Scientist: The target is a bacterial IgGFc-binding protein N-terminal domain-containing protein.

Target sequence: MDLNSLQMTVRNQTPYIAQYVIKKGDMVIARLPGIAPDAQMLIPTDSTYEVTASAFINGNTYTSAPLAVTGPMGFLAQVVQNPSQGTYEFNVVEIPTSKPNALIFEKTCLSPVVFTISKDGRPVQNVVVNNSFETQELFIDDVYYIYAVINGVTTDVYTTTNPNATITATVEHSDLGPGYFSLVID

Starting antibody Fv: VH: QITLKESGPTLVKPTQTLTLTCSFSGFSLDTSLVYLGWIRQPPGKALEWLALIKENDHTYHTTSLKTRLTISKDTSKNQVVLTMTNMDPVDTATYYCARGTTTSGSNGQLRFIWGQGTTVTVSS VL: ELVLTQPPSVSAAPGQKVTISCSGSSSNSGEGYFSWYQQLPGTAPKLLIYDNNERPSGIPDRFSGSKSGTSATLGITGLQTGDEADYYCGTLDETRFRIVFGGGTELTVL

Computed backbone of the complex, before any changes:
Amino acid sequence: MDLNSLQMTVRNQTPYIAQYVIKKGDMVIARLPGIAPDAQMLIPTDSTYEVTASAFINGNTYTSAPLAVTGPMGFLAQVVQNPSQGTYEFNVVEIPTSKPNALIFEKTCLSPVVFTISKDGRPVQNVVVNNSFETQELFIDDVYYIYAVINGVTTDVYTTTNPNATITATVEHSDLGPGYFSLVID
Amino acid sequence: QITLKESGPTLVKPTQTLTLTCSFSGFSLDTSLVYLGWIRQPPGKALEWLALIKENDHTYHTTSLKTRLTISKDTSKNQVVLTMTNMDPVDTATYYCARGTTTSGSNGQLRFIWGQGTTVTVSS
Amino acid sequence: ELVLTQPPSVSAAPGQKVTISCSGSSSNSGEGYFSWYQQLPGTAPKLLIYDNNERPSGIPDRFSGSKSGTSATLGITGLQTGDEADYYCGTLDETRFRIVFGGGTELTVL
């Protein structure tokens, strides 16, 4: 038993496949494949996150080294000329941000940049910056936002601050009739 | 209608600090698609970009003057301010404020609409 | 560091065509977007062309722009005496994030 692990449990008590999405603010924590009827899945909530950037420049794909996410911060993708070698490097560096609850993404190279956010080494989200003057933002906070898509119907969003919450998808029993679903806590 | 008007001293002594204000109307600095910059033109010479500021207060400066330039904005007054330290006679120029725009989803980036400019002479 | 080189002057007769070149000093600007500005005597610059070949509203189609590699070209057909001005190209130098202008070209209509 790992008593130091933080994880959510998502359960499916509907007769259909349930596809869960879990976010922390705008940051995707999990985008799950379908969970079968009467099944459940455990989602780590104490993971580490890193950002890489990639760009297609003059016929070549460049990918930066990863940069750890340590809280609200900015990421700048850039091409830097190495004058001693006449070569160019593509990197991501941290930049200051005045926004206390956001990740900020900018670039100074001319090519569009795709920033990839990875959870425990696995990509979970992309942010695209198309021109050198735009800023893309992801709001982050301490609140988890959970919903599921079940038989083509999206549930209402359930919110929690509990990183160990258990969320169960169920068939709605109200006068709305069949075809609606809800999320409940245990 | 978009307008930009530069104001500040027309004569500055060497070593003094120049402060220029751009007062603008007809647009807002509230989107990442709009930015404000400063460009100067010495008499009879080419345009030289100095600095720009974005809606989120991120700033960029020409490398050769980076330690001498500060750019800031006051959105409540629709103003952008350029400060340039340690003025020298070679800094004599017409100084322009310019609004830059870009298009969402496009790689295009440079579309300046210029103010009338203000001439600054640096002389003893 | 990127430098944009323009001819110092060009001339042509009224009604004729002229082109003004803008040559980049390195291959690292191959994905750049060029803009062109007209500066009439004693006035501020005015945008003529953006995104290499796009015209703002109010600019007649006798002004045109194109890009080939690290070089841009402004074309002006049907020259008029009111076209006498200095013309500047501009682009973004991605390696040092700076806006760069060419040295300017004086157009004389004779």
């Amino acid at each position: 038993m790992d008593l130091n692990s933080l994880q959510m449990t998502v359960r499916n008590q509907t007769p259909y496949i349930a596809q869960y999405v879990i976010k922390k603010g705008d940051m995707v924590i999990a985008r799950l494949p379908g969970i079968a009827p009467d099944a459940q899945m455990l989602i780590p909530t104490d993971s580490t996150y890193e950002v890489t950037a990639s760009a297609f420049i003059n016929g070549n794909t460049y990918t930066s080294a990863p940069l750890a996410v340590t809280g609200p911060m900015g990421f700048l993708a850039q091409v830097v000329q190495n004058p001693s070698q006449g070569t160019y490097e593509f990197n991501v560096v941290e930049i200051p941000t005045s926004k206390p609850n956001a990740l900020i993404f900018e670039k100074t190279c001319l090519s569009p940049v795709v920033f990839t956010i990875s959870k425990d080494g696995r990509p979970v989200q992309n942010v695209v910056v198309n021109n050198s003057f735009e800023t893309q933002e992801l709001f982050i906070d301490d609140v988890y936002y959970i919903y599921a898509v079940i038989n083509g119907v999206t549930t209402d969003v359930y919110t929690t601050t509990n990183p160990n919450a258990t969320i169960t998808a169920t068939v709605e029993h109200s006068d709305l009739g069949p075809g609606y679903f809800s999320l409940v806590i245990d | 209608q978009i307008t930009l008007k530069e104001s500040g001293p027309t004569l500055v002594k060497p070593t003094q600090t120049l402060t220029l204000t751009c007062s603008f109307s007809g647009f807002s600095l509230d989107t990442s698609l709009v930015y404000l910059g400063w460009i100067r033109q010495p008499p009879g010479k080419a345009l030289e970009w100095l600095a720009l500021i974005k809606e989120n207060d991120h700033t960029y400066h020409t490398t050769s003057l980076k330690t001498r330039l500060t750019i800031s904005k006051d959105t409540s007054k629709n103003q952008v301010v350029l400060t340039m330290t340690n003025m020298d006679p070679v800094d004599t120029a017409t100084y322009y404020c310019a609004r830059g725009t870009t298009t969402s989803g496009s790689n295009g980036q440079l579309r300046f609409i210029w103010g009338q400019g203000t001439t600054v002479t640096v002389s003893s | 560091e990127l430098v944009l080189t323009q001819p110092p002057s060009v001339s042509a007769a009224p009604g004729q065509k002229v082109t003004i070149s803008c040559s980049g000093s390195s291959s690292n600007s191959g994905e750049g977007y060029f803009s062109w500005y007209q500066q009439l005597p004693g006035t501020a610059p005015k945008l003529l062309i953006y995104d290499n070949n796009e015209r703002p509203s109010g600019i007649p189609d006798r002004f045109s722009g194109s890009k080939s590699g690290t070089s841009a070209t402004l074309g002006i057909t049907g020259l008029q005496t009111g076209d006498e001005a200095d013309y500047y190209c501009g682009t973004l130098d991605e390696t040092r994030f700076r806006i760069v202008f060419g040295g300017g070209t004086e157009l004389t209509v004779l």

All structures and binding outcomes here are computed, not measured.

With each chain numbered sequentially, H: and L: marking the antibody's heavy and light chains and target residues unprefixed, what do H:H58→R and H:Q109→Y do?

Colleague: Computed binding goes up sharply, and this variant becomes the parent sequence. In CDR-H2, arginine keeps histidine's hydrogen bond to the P96 backbone, rests against I95 and turns the hydrogen bond with acidic E106 into a salt bridge. In CDR-H3, tyrosine loses glutamine's contact with F133. The charge pairing may help, but neither replacement is tested alone.

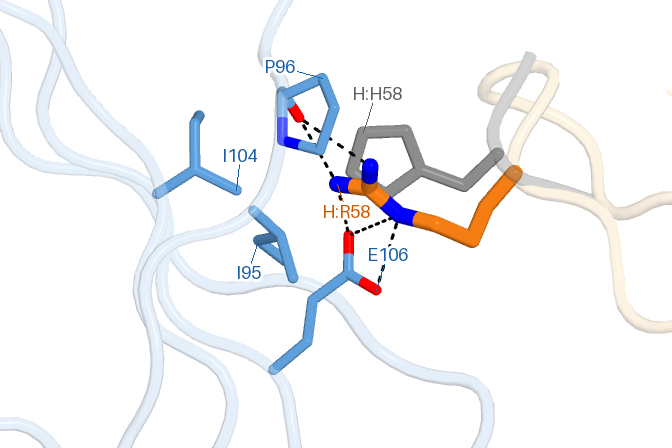
H:H58→R beside I95, P96, I104 and E106, with the old side chain gray, the new one orange and target residues blue. Dashes in these pictures mark polar contacts in a single prediction; the text goes by what most predictions agree on, which may be fewer bonds.

Scientist: What about H:R58→G with L:F97→R?

Colleague: That variant scores far below the parent sequence. Glycine, having no side chain, gives up I95, P96 and E106. In CDR-L3, phenylalanine lies against T108 and F133, whereas arginine touches T108 and S132 and pairs with E106. The antibody shifts, and the new salt bridge apparently cannot offset the losses.

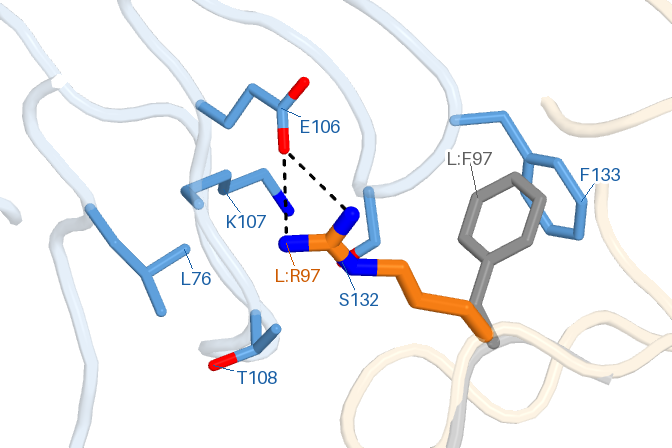
L:F97→R near E106, T108, S132 and F133, with the old binder laid onto the new pose.

Scientist: And H:G105→D with L:T95→K?

Colleague: They are predicted to destabilize the complex greatly. In the parent sequence, H:G105 in CDR-H3 only grazes N130, while L:T95 in CDR-L3 sits against Y88. Larger, charged side chains may fit poorly here, but the variant has no reliable modelled position to check that against.

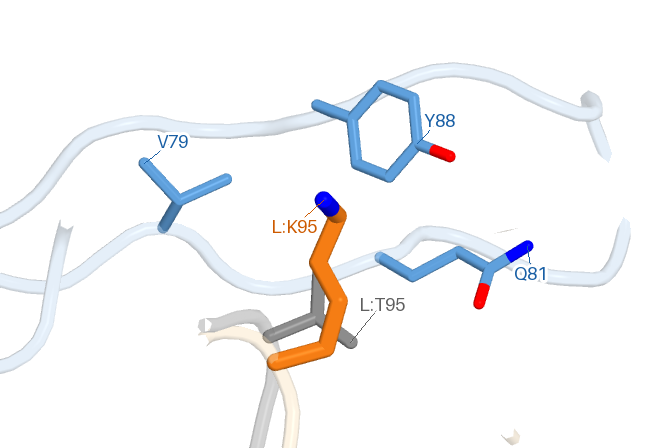
L:T95→K with V79, Q81 and Y88.

Scientist: How do H:R58→H and L:T95→S fare?

Colleague: Computed binding goes down steeply. Histidine is shorter than arginine and usually neutral, and serine lacks a methyl group that may help threonine pack against Y88. The antibody cannot be placed with confidence, so its new contacts and each replacement's share of the loss are unknown.

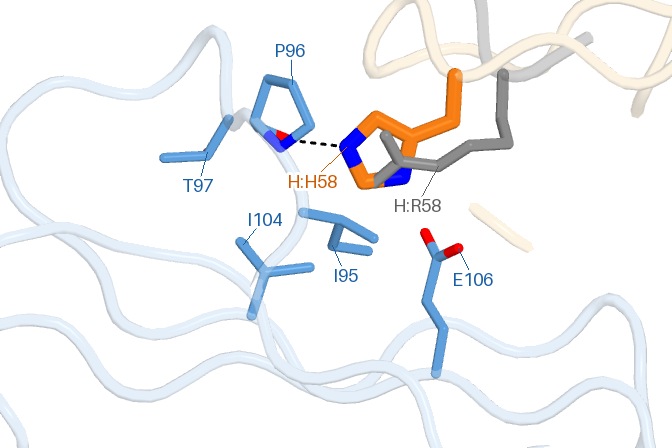
H:R58→H among I95, P96, T97, I104 and E106.

Scientist: What happens with L:E94→W and L:F97→V, both in CDR-L3?

Colleague: The pair scores far below the parent sequence. L:E94 lies along V79, C109 and L110 and hydrogen-bonds to the L110 backbone, an arrangement that bulky tryptophan may not reproduce. Valine replaces the ring touching T108 and F133. No dependable bound structure emerges, so the cause stays uncertain.

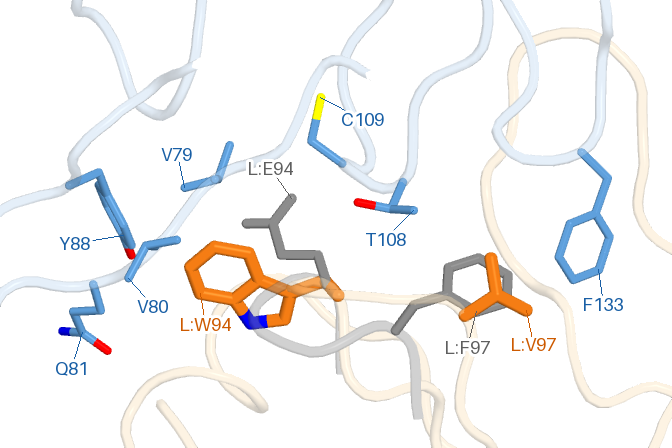
L:E94→W and L:F97→V near V79, Y88, T108, C109 and F133.

Scientist: Suppose the replacements are H:G108→Y and L:F97→I?

Colleague: Computed binding again goes far down. H:G108 in CDR-H3 just brushes N131, S132 and F133, where a tyrosine might be crowded, and branched isoleucine may sit awkwardly beside T108. Both ideas are tentative, because the variant's placement is unresolved.

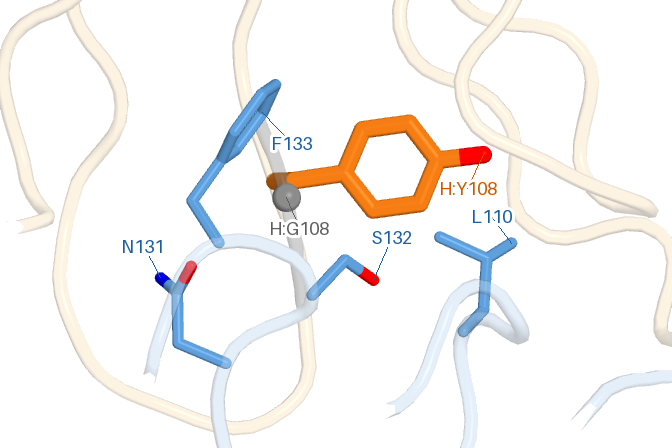
H:G108→Y beside L110, N131, S132 and F133.

Scientist: What does H:R58→H do alongside L:F97→S?

Colleague: This pair is predicted to stabilize the complex, and both replacements enter the parent sequence. Histidine retains I95 and meets E106 through a hydrogen bond instead of a salt bridge. Serine gives up F133 but hydrogen-bonds to T108, while H:N56 and H:D57 gain bonds to S98. Since the same histidine fares badly with L:T95→S, its partner matters, and a small hydroxyl side chain plausibly suits polar T108.

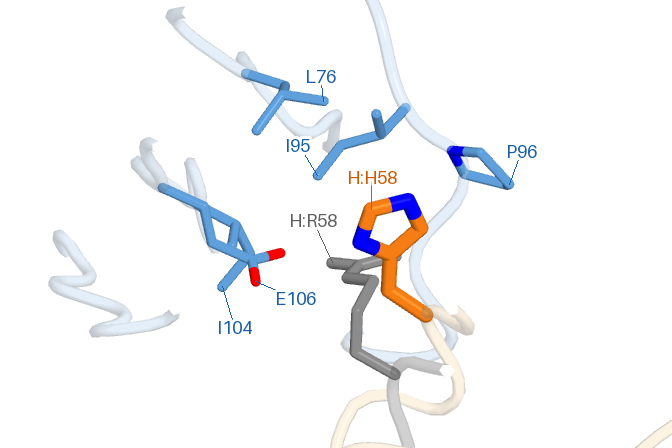
H:R58→H with L76, I95, P96, I104 and E106.

Scientist: How about L:S29→N with L:E94→V?

Colleague: It scores below the parent sequence. In CDR-L1, asparagine trades serine's backbone bond to N58 for hydrogen bonds to Y62 and Y88 and packing against V79 and Y88. Valine keeps only V79, losing C109 and L110. Losing glutamate's hold on that loop may outweigh the gains.

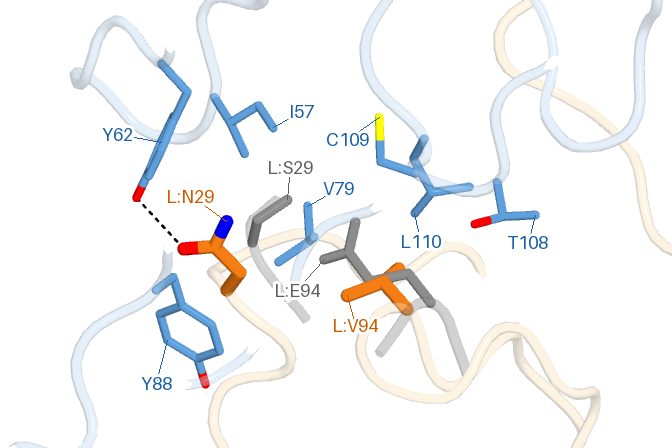
L:S29→N and L:E94→V near Y62, V79, Y88, C109 and L110.

Scientist: And H:Y35→M with L:E94→H?

Colleague: They are predicted to destabilize the complex severely. Methionine in CDR-H1 packs against F133, which tyrosine hardly reaches. Histidine stays on C109 and L110 but loses V79 and the bond to the L110 backbone. Bonds to S98, Y88 and N58 also disappear elsewhere, so the cost may be spread across the interface.

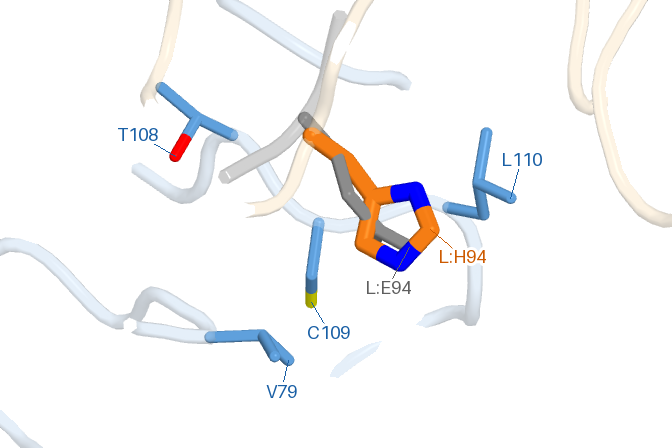
L:E94→H beside V79, T108, C109 and L110.

Scientist: What comes of H:N56→Y with L:E94→L?

Colleague: Computed binding goes down. Tyrosine in CDR-H2 preserves asparagine's contacts with S98 and K99, reaches I104 and T135, and hydrogen-bonds to E137. Leucine, however, loses V79 and cannot make glutamate's side-chain bond to the L110 backbone. The contacts point to leucine as the likelier liability.

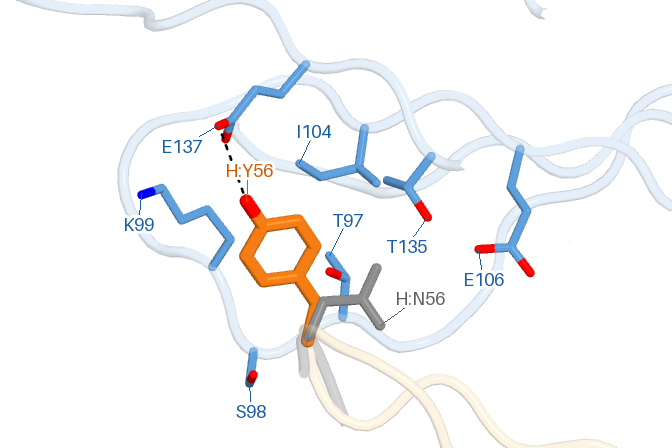
H:N56→Y among S98, K99, I104, T135 and E137.

Scientist: What if H:N56→Y comes with L:S29→I?

Colleague: That variant scores above the parent sequence and takes its place. Tyrosine makes the same additions, its ring offering packing surface and its hydroxyl a partner for E137. Isoleucine keeps serine's backbone bond to N58 and adds contact with I57, V79 and Y88, a largely hydrophobic patch suited to its nonpolar side chain. L:E94 also stays, and both replacements may contribute.

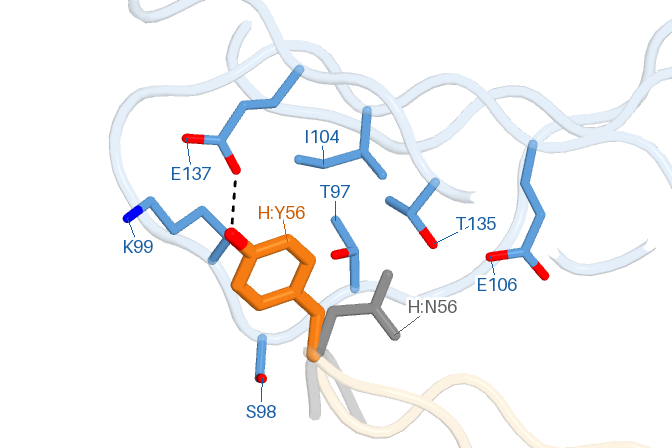
H:N56→Y beside S98, K99, I104, T135 and E137.

Scientist: What do H:S32→L and H:L52→F change?

Colleague: Computed binding holds about level, so the parent sequence stays. Leucine in CDR-H1 loses serine's packing and backbone bond with T135, while phenylalanine in CDR-H2 touches F133 as its predecessor does. H:K54 gains a salt bridge to E106, which may balance the losses.

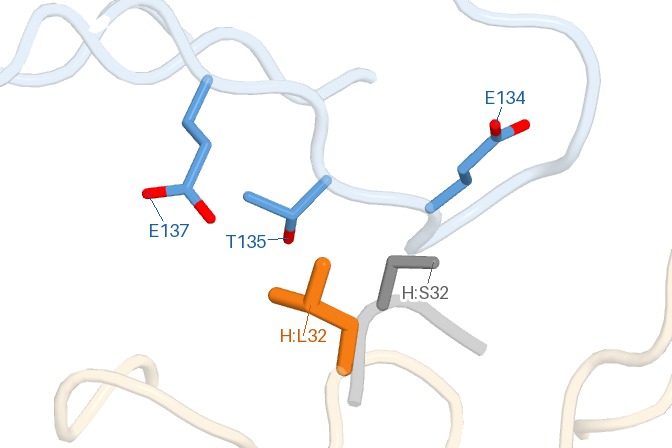
H:S32→L near E134, T135 and E137.

Scientist: And L:G32→L with L:T95→A?

Colleague: The combination scores below the parent sequence. Glycine in CDR-L1 skims L110, and leucine finds no lasting partner. Alanine retains Y88 but loses threonine's contact with Q81. L:N28 also leaves L110 and L:E94 leaves V79, suggesting looser light-chain packing.

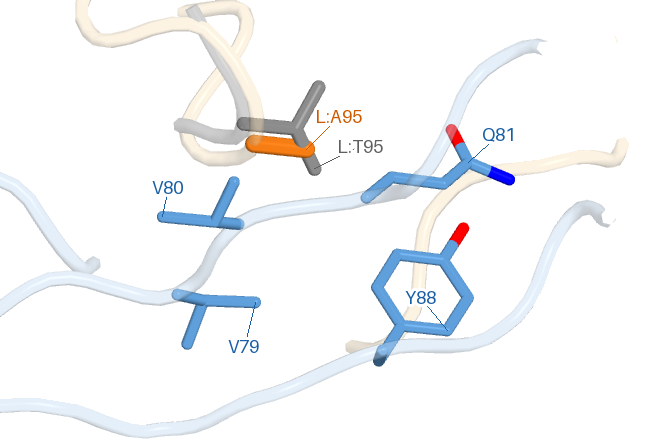
L:T95→A with V79, V80, Q81 and Y88.

Scientist: How do H:Y56→N and L:E31→R compare?

Colleague: Computed binding goes down heavily. Asparagine bonds to E106 but gives up tyrosine's contacts with S98, K99, I104, T135 and E137. Glutamate and arginine alike scarcely reach L110 from CDR-L1, so the heavy-chain loss seems the likelier cause, although the charge reversal could matter too.

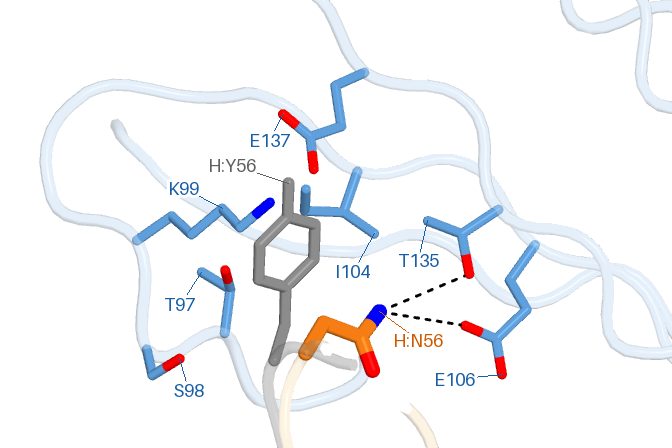
H:Y56→N among S98, K99, I104, E106, T135 and E137.

Scientist: What about H:Y60→N with L:E94→Y?

Colleague: These are predicted to destabilize the complex strongly. H:Y60 in CDR-H2 hydrogen-bonds to E106 and lies against E106, T108 and F133, a span that asparagine is probably too short to cover. The glutamate that bonds to the L110 backbone goes too. The variant's position is too uncertain to assign new contacts.

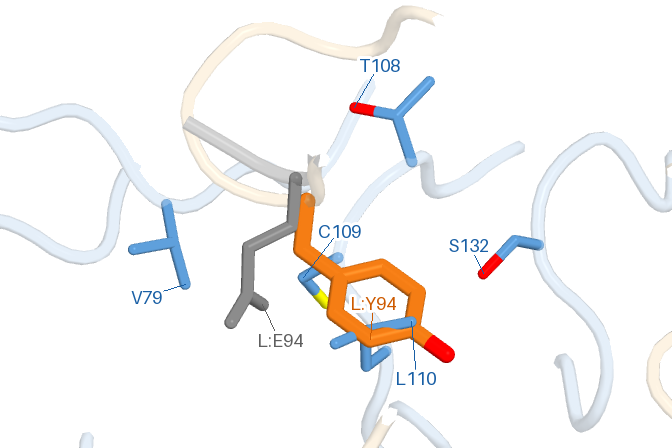
L:E94→Y near V79, T108, C109 and L110, with the variant laid onto the parent sequence's pose.

Scientist: Which design ranks highest overall?

Colleague: The one carrying H:N56→Y, H:Q109→Y, L:S29→I and L:F97→S, with H:H58 as at the start. It scores far above the starting antibody, and its interface is predicted with confidence.

Its sequence: VH: QITLKESGPTLVKPTQTLTLTCSFSGFSLDTSLVYLGWIRQPPGKALEWLALIKEYDHTYHTTSLKTRLTISKDTSKNQVVLTMTNMDPVDTATYYCARGTTTSGSNGYLRFIWGQGTTVTVSS VL: ELVLTQPPSVSAAPGQKVTISCSGSSSNIGEGYFSWYQQLPGTAPKLLIYDNNERPSGIPDRFSGSKSGTSATLGITGLQTGDEADYYCGTLDETRSRIVFGGGTELTVL

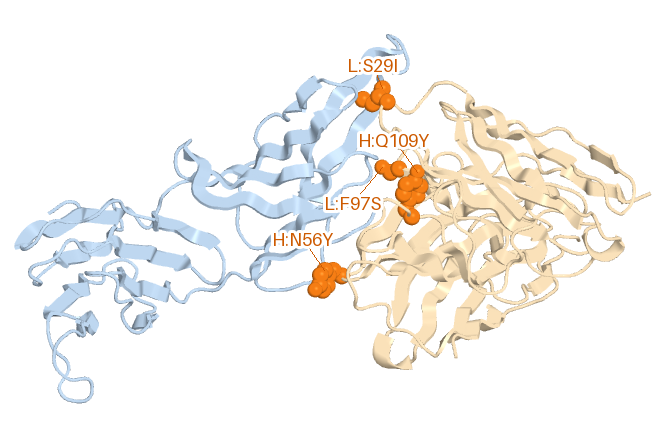
The whole final complex, with the target pale blue, the binder pale orange and side chains that differ from the start as orange spheres.

Scientist: So what does this target want from a binder?

Colleague: The predictions favor a CDR-H2 that combines rings with hydrogen-bonding groups. H:Y56 stretches from S98 and K99 to I104, T135 and E137, while H:H58 and H:Y60 both bond to E106. H:K54 bonds to T135 and the backbone of F133, a residue that H:L52, H:Y60 and L:L92 pack against. In CDR-H3, H:Y109 ends up against L110 and S132.

On the light chain, they favor hydrophobic L:I29 against I57, V79 and Y88, L:T95 against Q81 and Y88, small polar L:S97 at T108, and L:E94 bonded to the L110 backbone.

They argue against replacing L:E94 or L:T95, since every variant that does so scores lower, and against shortening H:Y56 or H:Y60 to asparagine. Glycine at H:58 and arginine, valine or isoleucine at L:97 also appear only in losing variants. All replacements come in pairs, so these preferences for single positions remain inferences.